Q: The target is a DUF2190 domain-containing protein from Geobacteraceae, possibly just one domain: MRPGNRYNYFIQGAIPRYRFVTPGTVDRSVKVAAGATAPLIGVCHDINLADGERGDIVRDAMPEIEYGGTITRGDLLTADAEGRAIAVVDPAAGTTVYYGAIAEVSGVVGDICPTFLAIGKLIGPAV

The starting binder is a nanobody, numbered sequentially along its chain: DVQLQASGGGSVQAGGSLRLSCVASQNASISNYAGWYRQVPGSQRERVALIHMDFTYLAGSVEGRFTISRDNAKNSIYLQMNNLKPEDSAVYYCRALGDRFYWGQGTQVTVSS

A model of the two together, with the target as the first chain:
């Protein structure tokens, strides 16, 4: 398993290890991604990141992410309310959700598993 | 918008084979993330096979019997189903990832004992 390139950001709010992150409110900042509607830019990998400090975010390759639910290998993954990986479901009409990875292994809530970072968005049907 | 056309279903006796095809519309490449699902009445659709780039993933119930493949020149994915069993009877759907998940219409597979 080779983690990807690491990029340094200002940390807004403590970020537990193995979580998806989203852009923070100021330039070059990140915060935990708190749900499927948060744009995803990468993962806080194997180190907890403290509020108000600078920390490294993995933005490519195959970092580990903590699962927030039951995942089958190959599932497209998004963030739950705590930035853990859950399987993407088709978005409701008029909504946009973001995905950040594809599962390399099956697992259950709490497992820390390798993923292939693949960032994008899905739009639901028009209203 | 991507349109998917699934075909190749039919009736076959147990032990037989079928090949399903799913063709994406002219204006789109079939995505690097695509697969086959199946559904029996009263149940949820279940993923049978997935292809992501050059990697393939099969459900345990079909491992060793089914194969998924992609032909980029024909803008298609295929599901080769060998040694079919009555429990494989279902409506089969293809799905591909684009700006949303796109689904093909179902094609019926019926396996008689």

How does it sit?

A: Every verdict on binding here is a prediction, and the structures too are computed rather than measured. Tyr33 in CDR1 hydrogen-bonds to the backbone of target Gly74 and Leu76. CDR2 rests against target Arg73, Gly74, Ile102 and Phe116, while CDR3 covers target Leu76, Tyr99, Leu122 and Ile123. Framework Arg47 and CDR3 Arg95 form salt bridges with target Asp75 and Asp90, respectively.

Q: What does H52F do in CDR2?

A: The calculation is indifferent to it. Phenylalanine lies against target Ile102 and Phe116 just as histidine does, so the starting design remains the current lead.

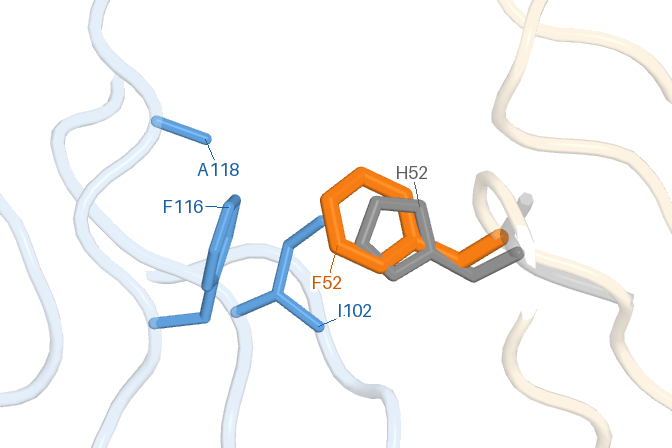
H52F beside target Ile102, Phe116 and Ala118, with the old side chain gray, the new one orange and target residues blue. These views use one predicted model apiece and draw its polar contacts as dashes; some don't hold up in repeat predictions, and the text doesn't count them.

Q: What about Y33N, Y57D, D99W and R100I together?

A: This variant is strongly disfavored, and no reliable pose emerges. It replaces Tyr33, the ring against target Arg73 and two CDR3 residues touching target Ile123, so the blame cannot be narrowed.

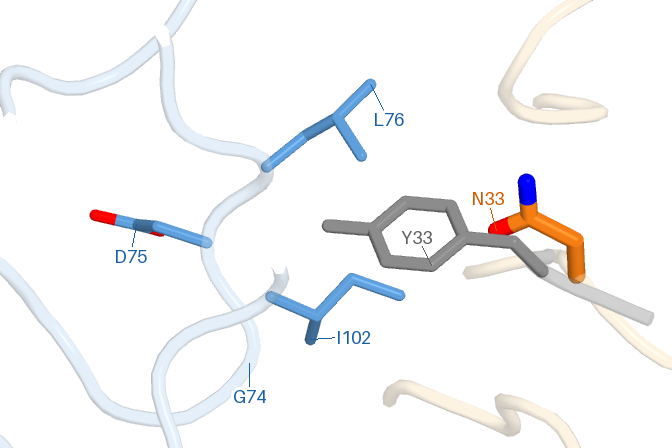
Y33N, overlaid on the earlier pose, with target Gly74, Asp75, Leu76 and Ile102.

Q: And S29R, H52W, D54E and F55Y?

A: They leave the prediction about level and are not kept. Trp52 retains histidine's partners, and Tyr55 reaches target Phe116 without evident benefit. Binder positions 29 and 54 make no lasting contact before or after.

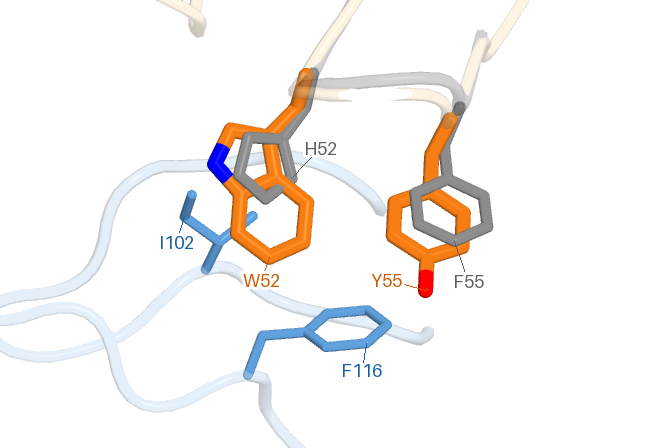
H52W and F55Y near target Ile102 and Phe116.

Q: How do Y57D and D99G fare?

A: The calculation disfavors them. Asp57 trades ring packing on target Arg73 for a salt bridge, Gly99 keeps the backbone hydrogen bond to target Ile123 but loses the packing, and Tyr33 gains contact with target Leu76. The lost packing may outweigh these gains, though neither edit is isolated.

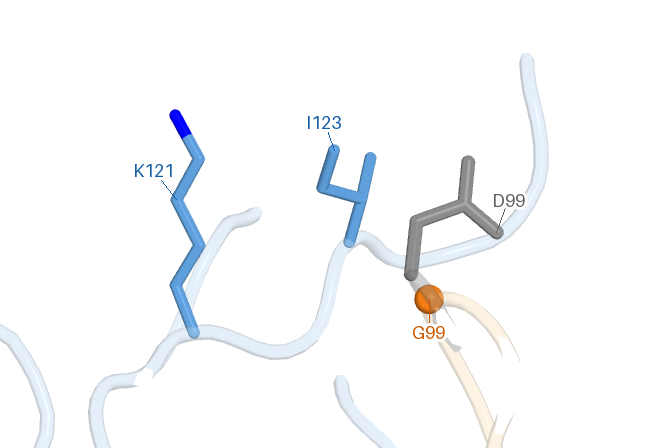
D99G beside target Lys121 and Ile123.

Q: What happens with Y33K and R100L?

A: The pair is heavily disfavored, with no dependable pose. Lysine puts a flexible, charged chain where the ring meets target Gly74 and Ile102, which is plausibly costly, but replacing Arg100 beside target Ile123 could also matter.

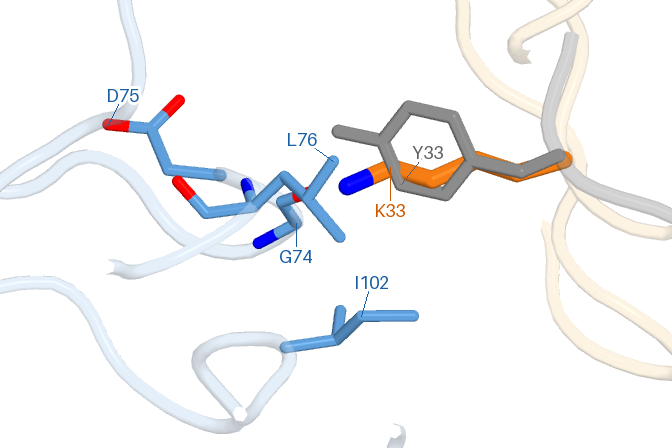
Y33K, superimposed on the earlier pose, with target Gly74, Asp75, Leu76 and Ile102.

Q: And Y33W alone?

A: It is disfavored. Tryptophan still touches target Ile102 and hydrogen-bonds to the Gly74 backbone, but loses the bond to Leu76 and the packing on Gly74. Tyrosine's shape and hydroxyl seem to fit this strand better.

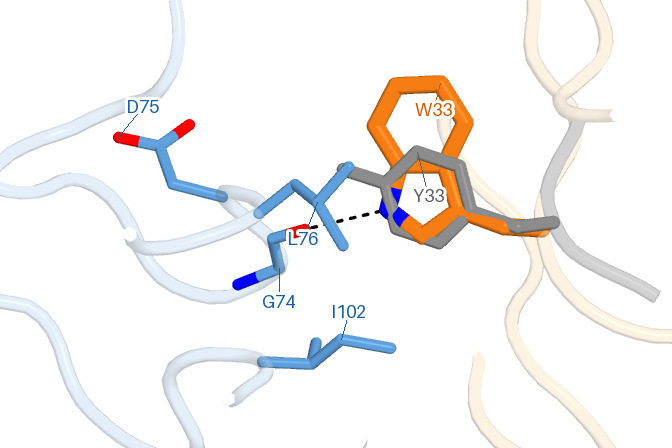
Y33W among target Gly74, Asp75, Leu76 and Ile102.

Q: What does F101W do in CDR3?

A: The calculation favors it, making this variant the current lead. Tryptophan keeps phenylalanine's contacts with target Leu76, Asp90 and Leu122 and adds a hydrogen bond to Asp90. Its ring NH probably explains the gain, even though binder Leu97 loses touch with target Leu122.

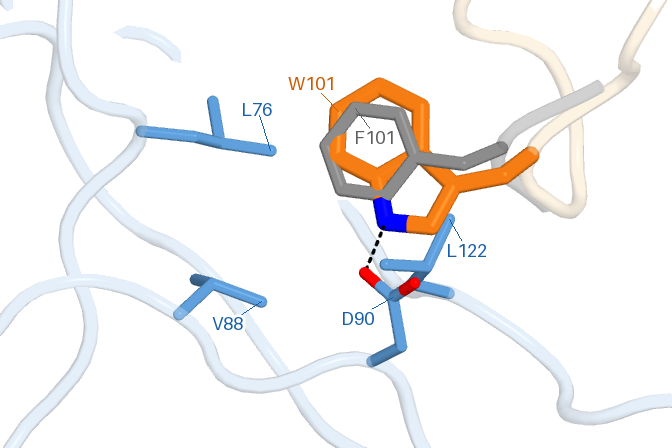
F101W with target Leu76, Val88, Asp90 and Leu122.

Q: Does D54E matter?

A: It is neither favored nor disfavored, and is dropped. Both acids at this CDR2 position lack steady contact with the target.

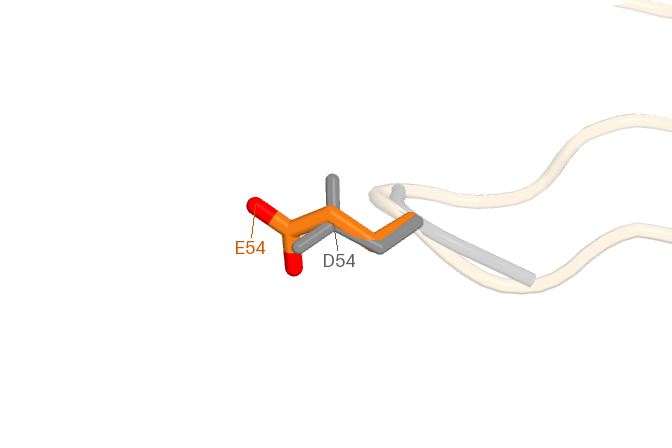
D54E, with no target residue near enough to draw.

Q: What about its neighbor, M53L?

A: The prediction hardly moves. Leucine touches target Phe116, which methionine does not steadily do, but the current lead stands.

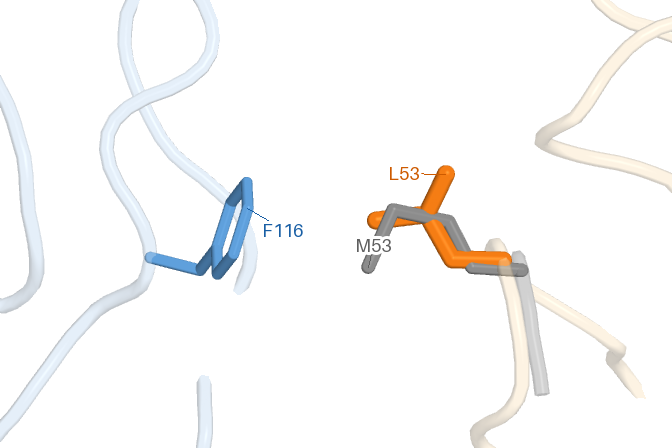
M53L beside target Phe116.

Q: How do L50F, L97M, R100N and W101Y fare?

A: The calculation strongly disfavors them and settles on no trustworthy pose. They alter Leu50's fit against target Gly74 and much of the CDR3 surface covering target Leu76, Tyr99, Leu122 and Ile123. Any of them could be responsible.

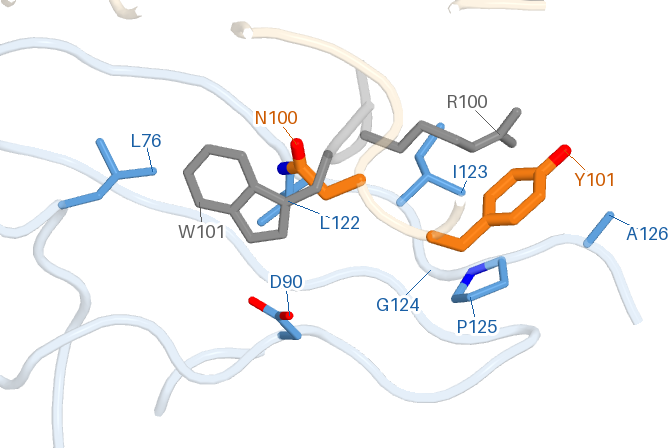
W101Y and R100N, placed on the earlier pose, with target Leu76, Asp90 and Leu122 through Ala126.

Q: And H52Y with F55R?

A: This pair is favored and joins Trp101 in the current lead. Arg55 forms a salt bridge with target Glu104, where phenylalanine has no steady partner. Tyr52 keeps target Ile102 and exchanges Phe116 for Gly74. Nearby, Tyr33 gains target Leu76, and Tyr57 shifts from target Gly74 to Thr72. Charge pairing may help, but the two edits share the credit.

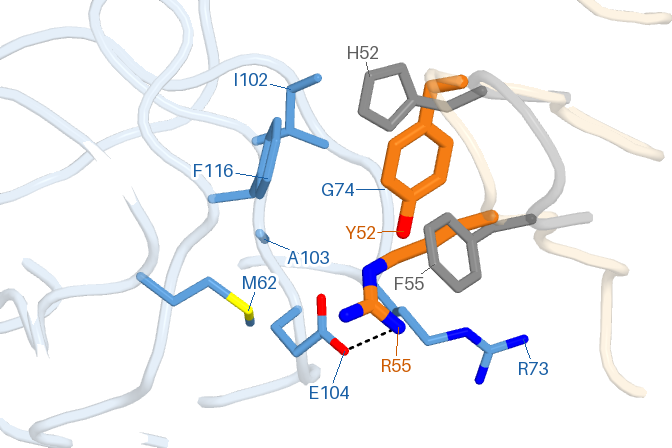
H52Y and F55R with target Met62, Arg73, Gly74, Ile102, Ala103, Glu104 and Phe116.

Q: What does L97I do in CDR3?

A: It is strongly disfavored. Isoleucine keeps target Tyr99 but swaps Leu76 for Leu122. Binder Tyr52 and Tyr57 also lose packing, and new polar contacts to target Glu104 and Asp90 do not compensate. Branching closer to the backbone may spoil the fit against Leu76.

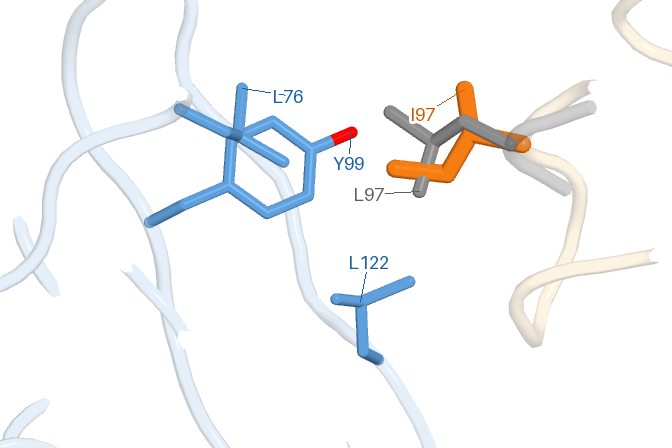
L97I among target Leu76, Tyr99 and Leu122.

Q: What about S29R with Y57F?

A: The calculation has no real preference, so neither is kept. Arg29 finds no steady partner, while Phe57 holds target Arg73 and releases Thr72. The hydroxyl at binder position 57 appears dispensable.

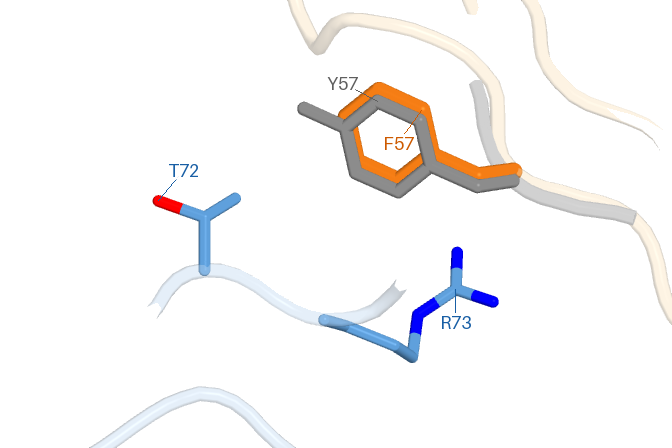
Y57F near target Thr72 and Arg73.

Q: And D99E?

A: It comes out about even, leaving the current lead unchanged. The hydrogen bond to target Ile123 joins the two backbones, so a longer side chain can preserve it.

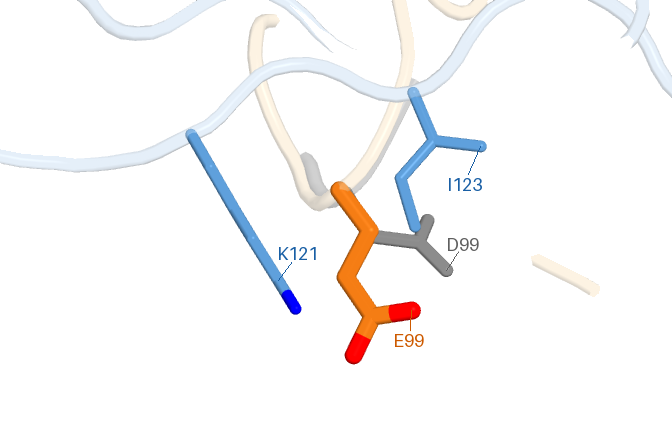
D99E beside target Lys121 and Ile123.

Q: How do A34V, M53L, Y57F and G98Y fare?

A: They are favored, and all enter the current lead. Phe57 gives up target Thr72 but spreads across Arg73, Gly74 and Phe116, while Leu53 leaves Phe116. Val34, like alanine, has no steady target contact, and Tyr98 only grazes target Lys121. Binder Arg95 regains its salt bridge to target Asp90, Arg55 loses its bridge to Glu104, and Tyr52 leaves Gly74. Broader packing by Phe57 may contribute, but Y57F and M53L each appear in earlier neutral variants, so no single edit earns the credit.

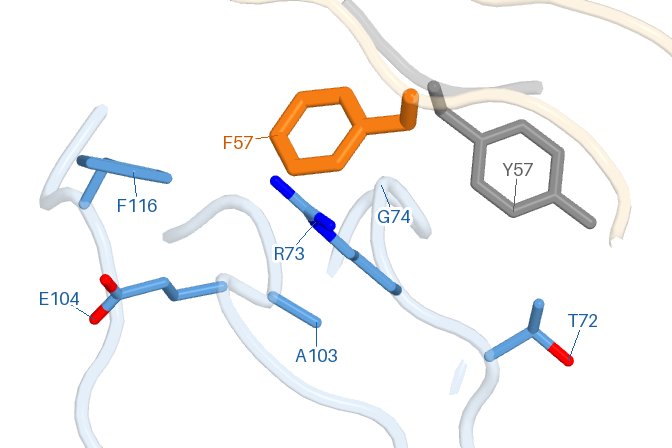
Y57F with target Thr72, Arg73, Gly74, Ala103, Glu104 and Phe116.

Q: What happens with Y33G, R95Q, Y98F and R100N?

A: The calculation heavily disfavors them, and the pose becomes uncertain. They remove Tyr33's ring, the charge paired with target Asp90, and the arginine that touches target Ile123 and bonds to the Gly124 backbone. Those losses probably matter more than peripheral Tyr98's hydroxyl.

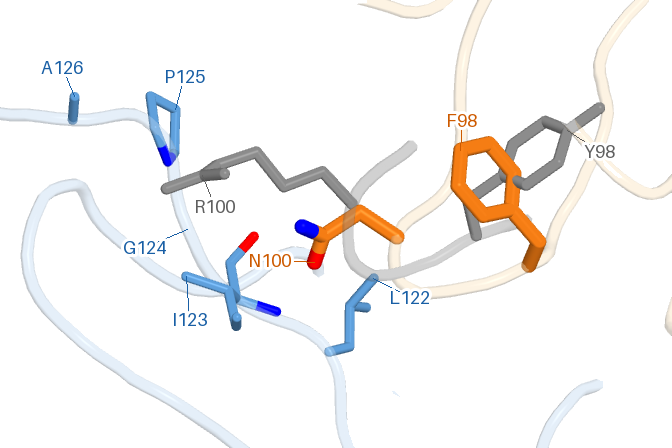
R100N and Y98F, overlaid on the earlier pose, with target Leu122 through Ala126.

Q: Which design is best overall?

A: The one carrying A34V, H52Y, M53L, F55R, Y57F, G98Y and F101W, strongly favored over the start and with a confidently predicted interface: DVQLQASGGGSVQAGGSLRLSCVASQNASISNYVGWYRQVPGSQRERVALIYLDRTFLAGSVEGRFTISRDNAKNSIYLQMNNLKPEDSAVYYCRALYDRWYWGQGTQVTVSS

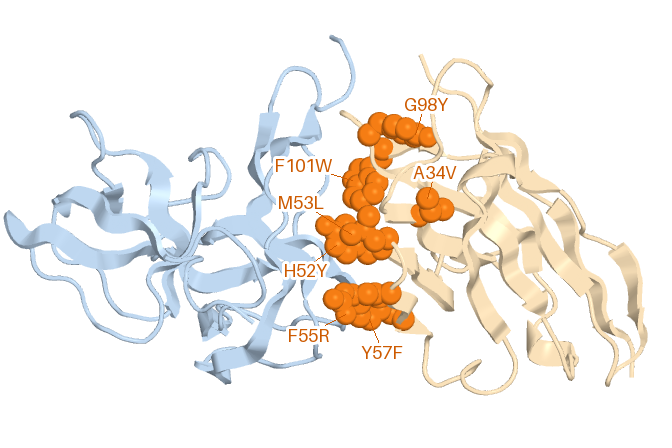
The final complex, with the target pale blue, the binder pale orange and side chains that differ from the start as orange spheres.

Q: What does this target want from a binder?

A: The predictions favor close packing on its hydrophobic strands, backed by well-placed polar contacts. That means tyrosine at binder position 33 against target Gly74, Leu76 and Ile102, leucine at 97 against target Leu76 and Tyr99, and tryptophan at 101 to cover target Leu122 and hydrogen-bond to Asp90.

In CDR2 they favor tyrosine at 52 together with arginine at 55, although the latter's salt bridge does not persist, and an aromatic ring at 57 appears to suit target Arg73. Binder Arg47 and Arg95 complement target Asp75 and Asp90, though neither is tested alone. Position 99 bonds through its backbone and accepts either acid, while 29 and 54 tolerate the changes tried.

The predictions argue against replacing Tyr33 or putting isoleucine at 97. Replacing Arg100 also looks risky, since every variant doing so loses a reliable pose, though always alongside other edits.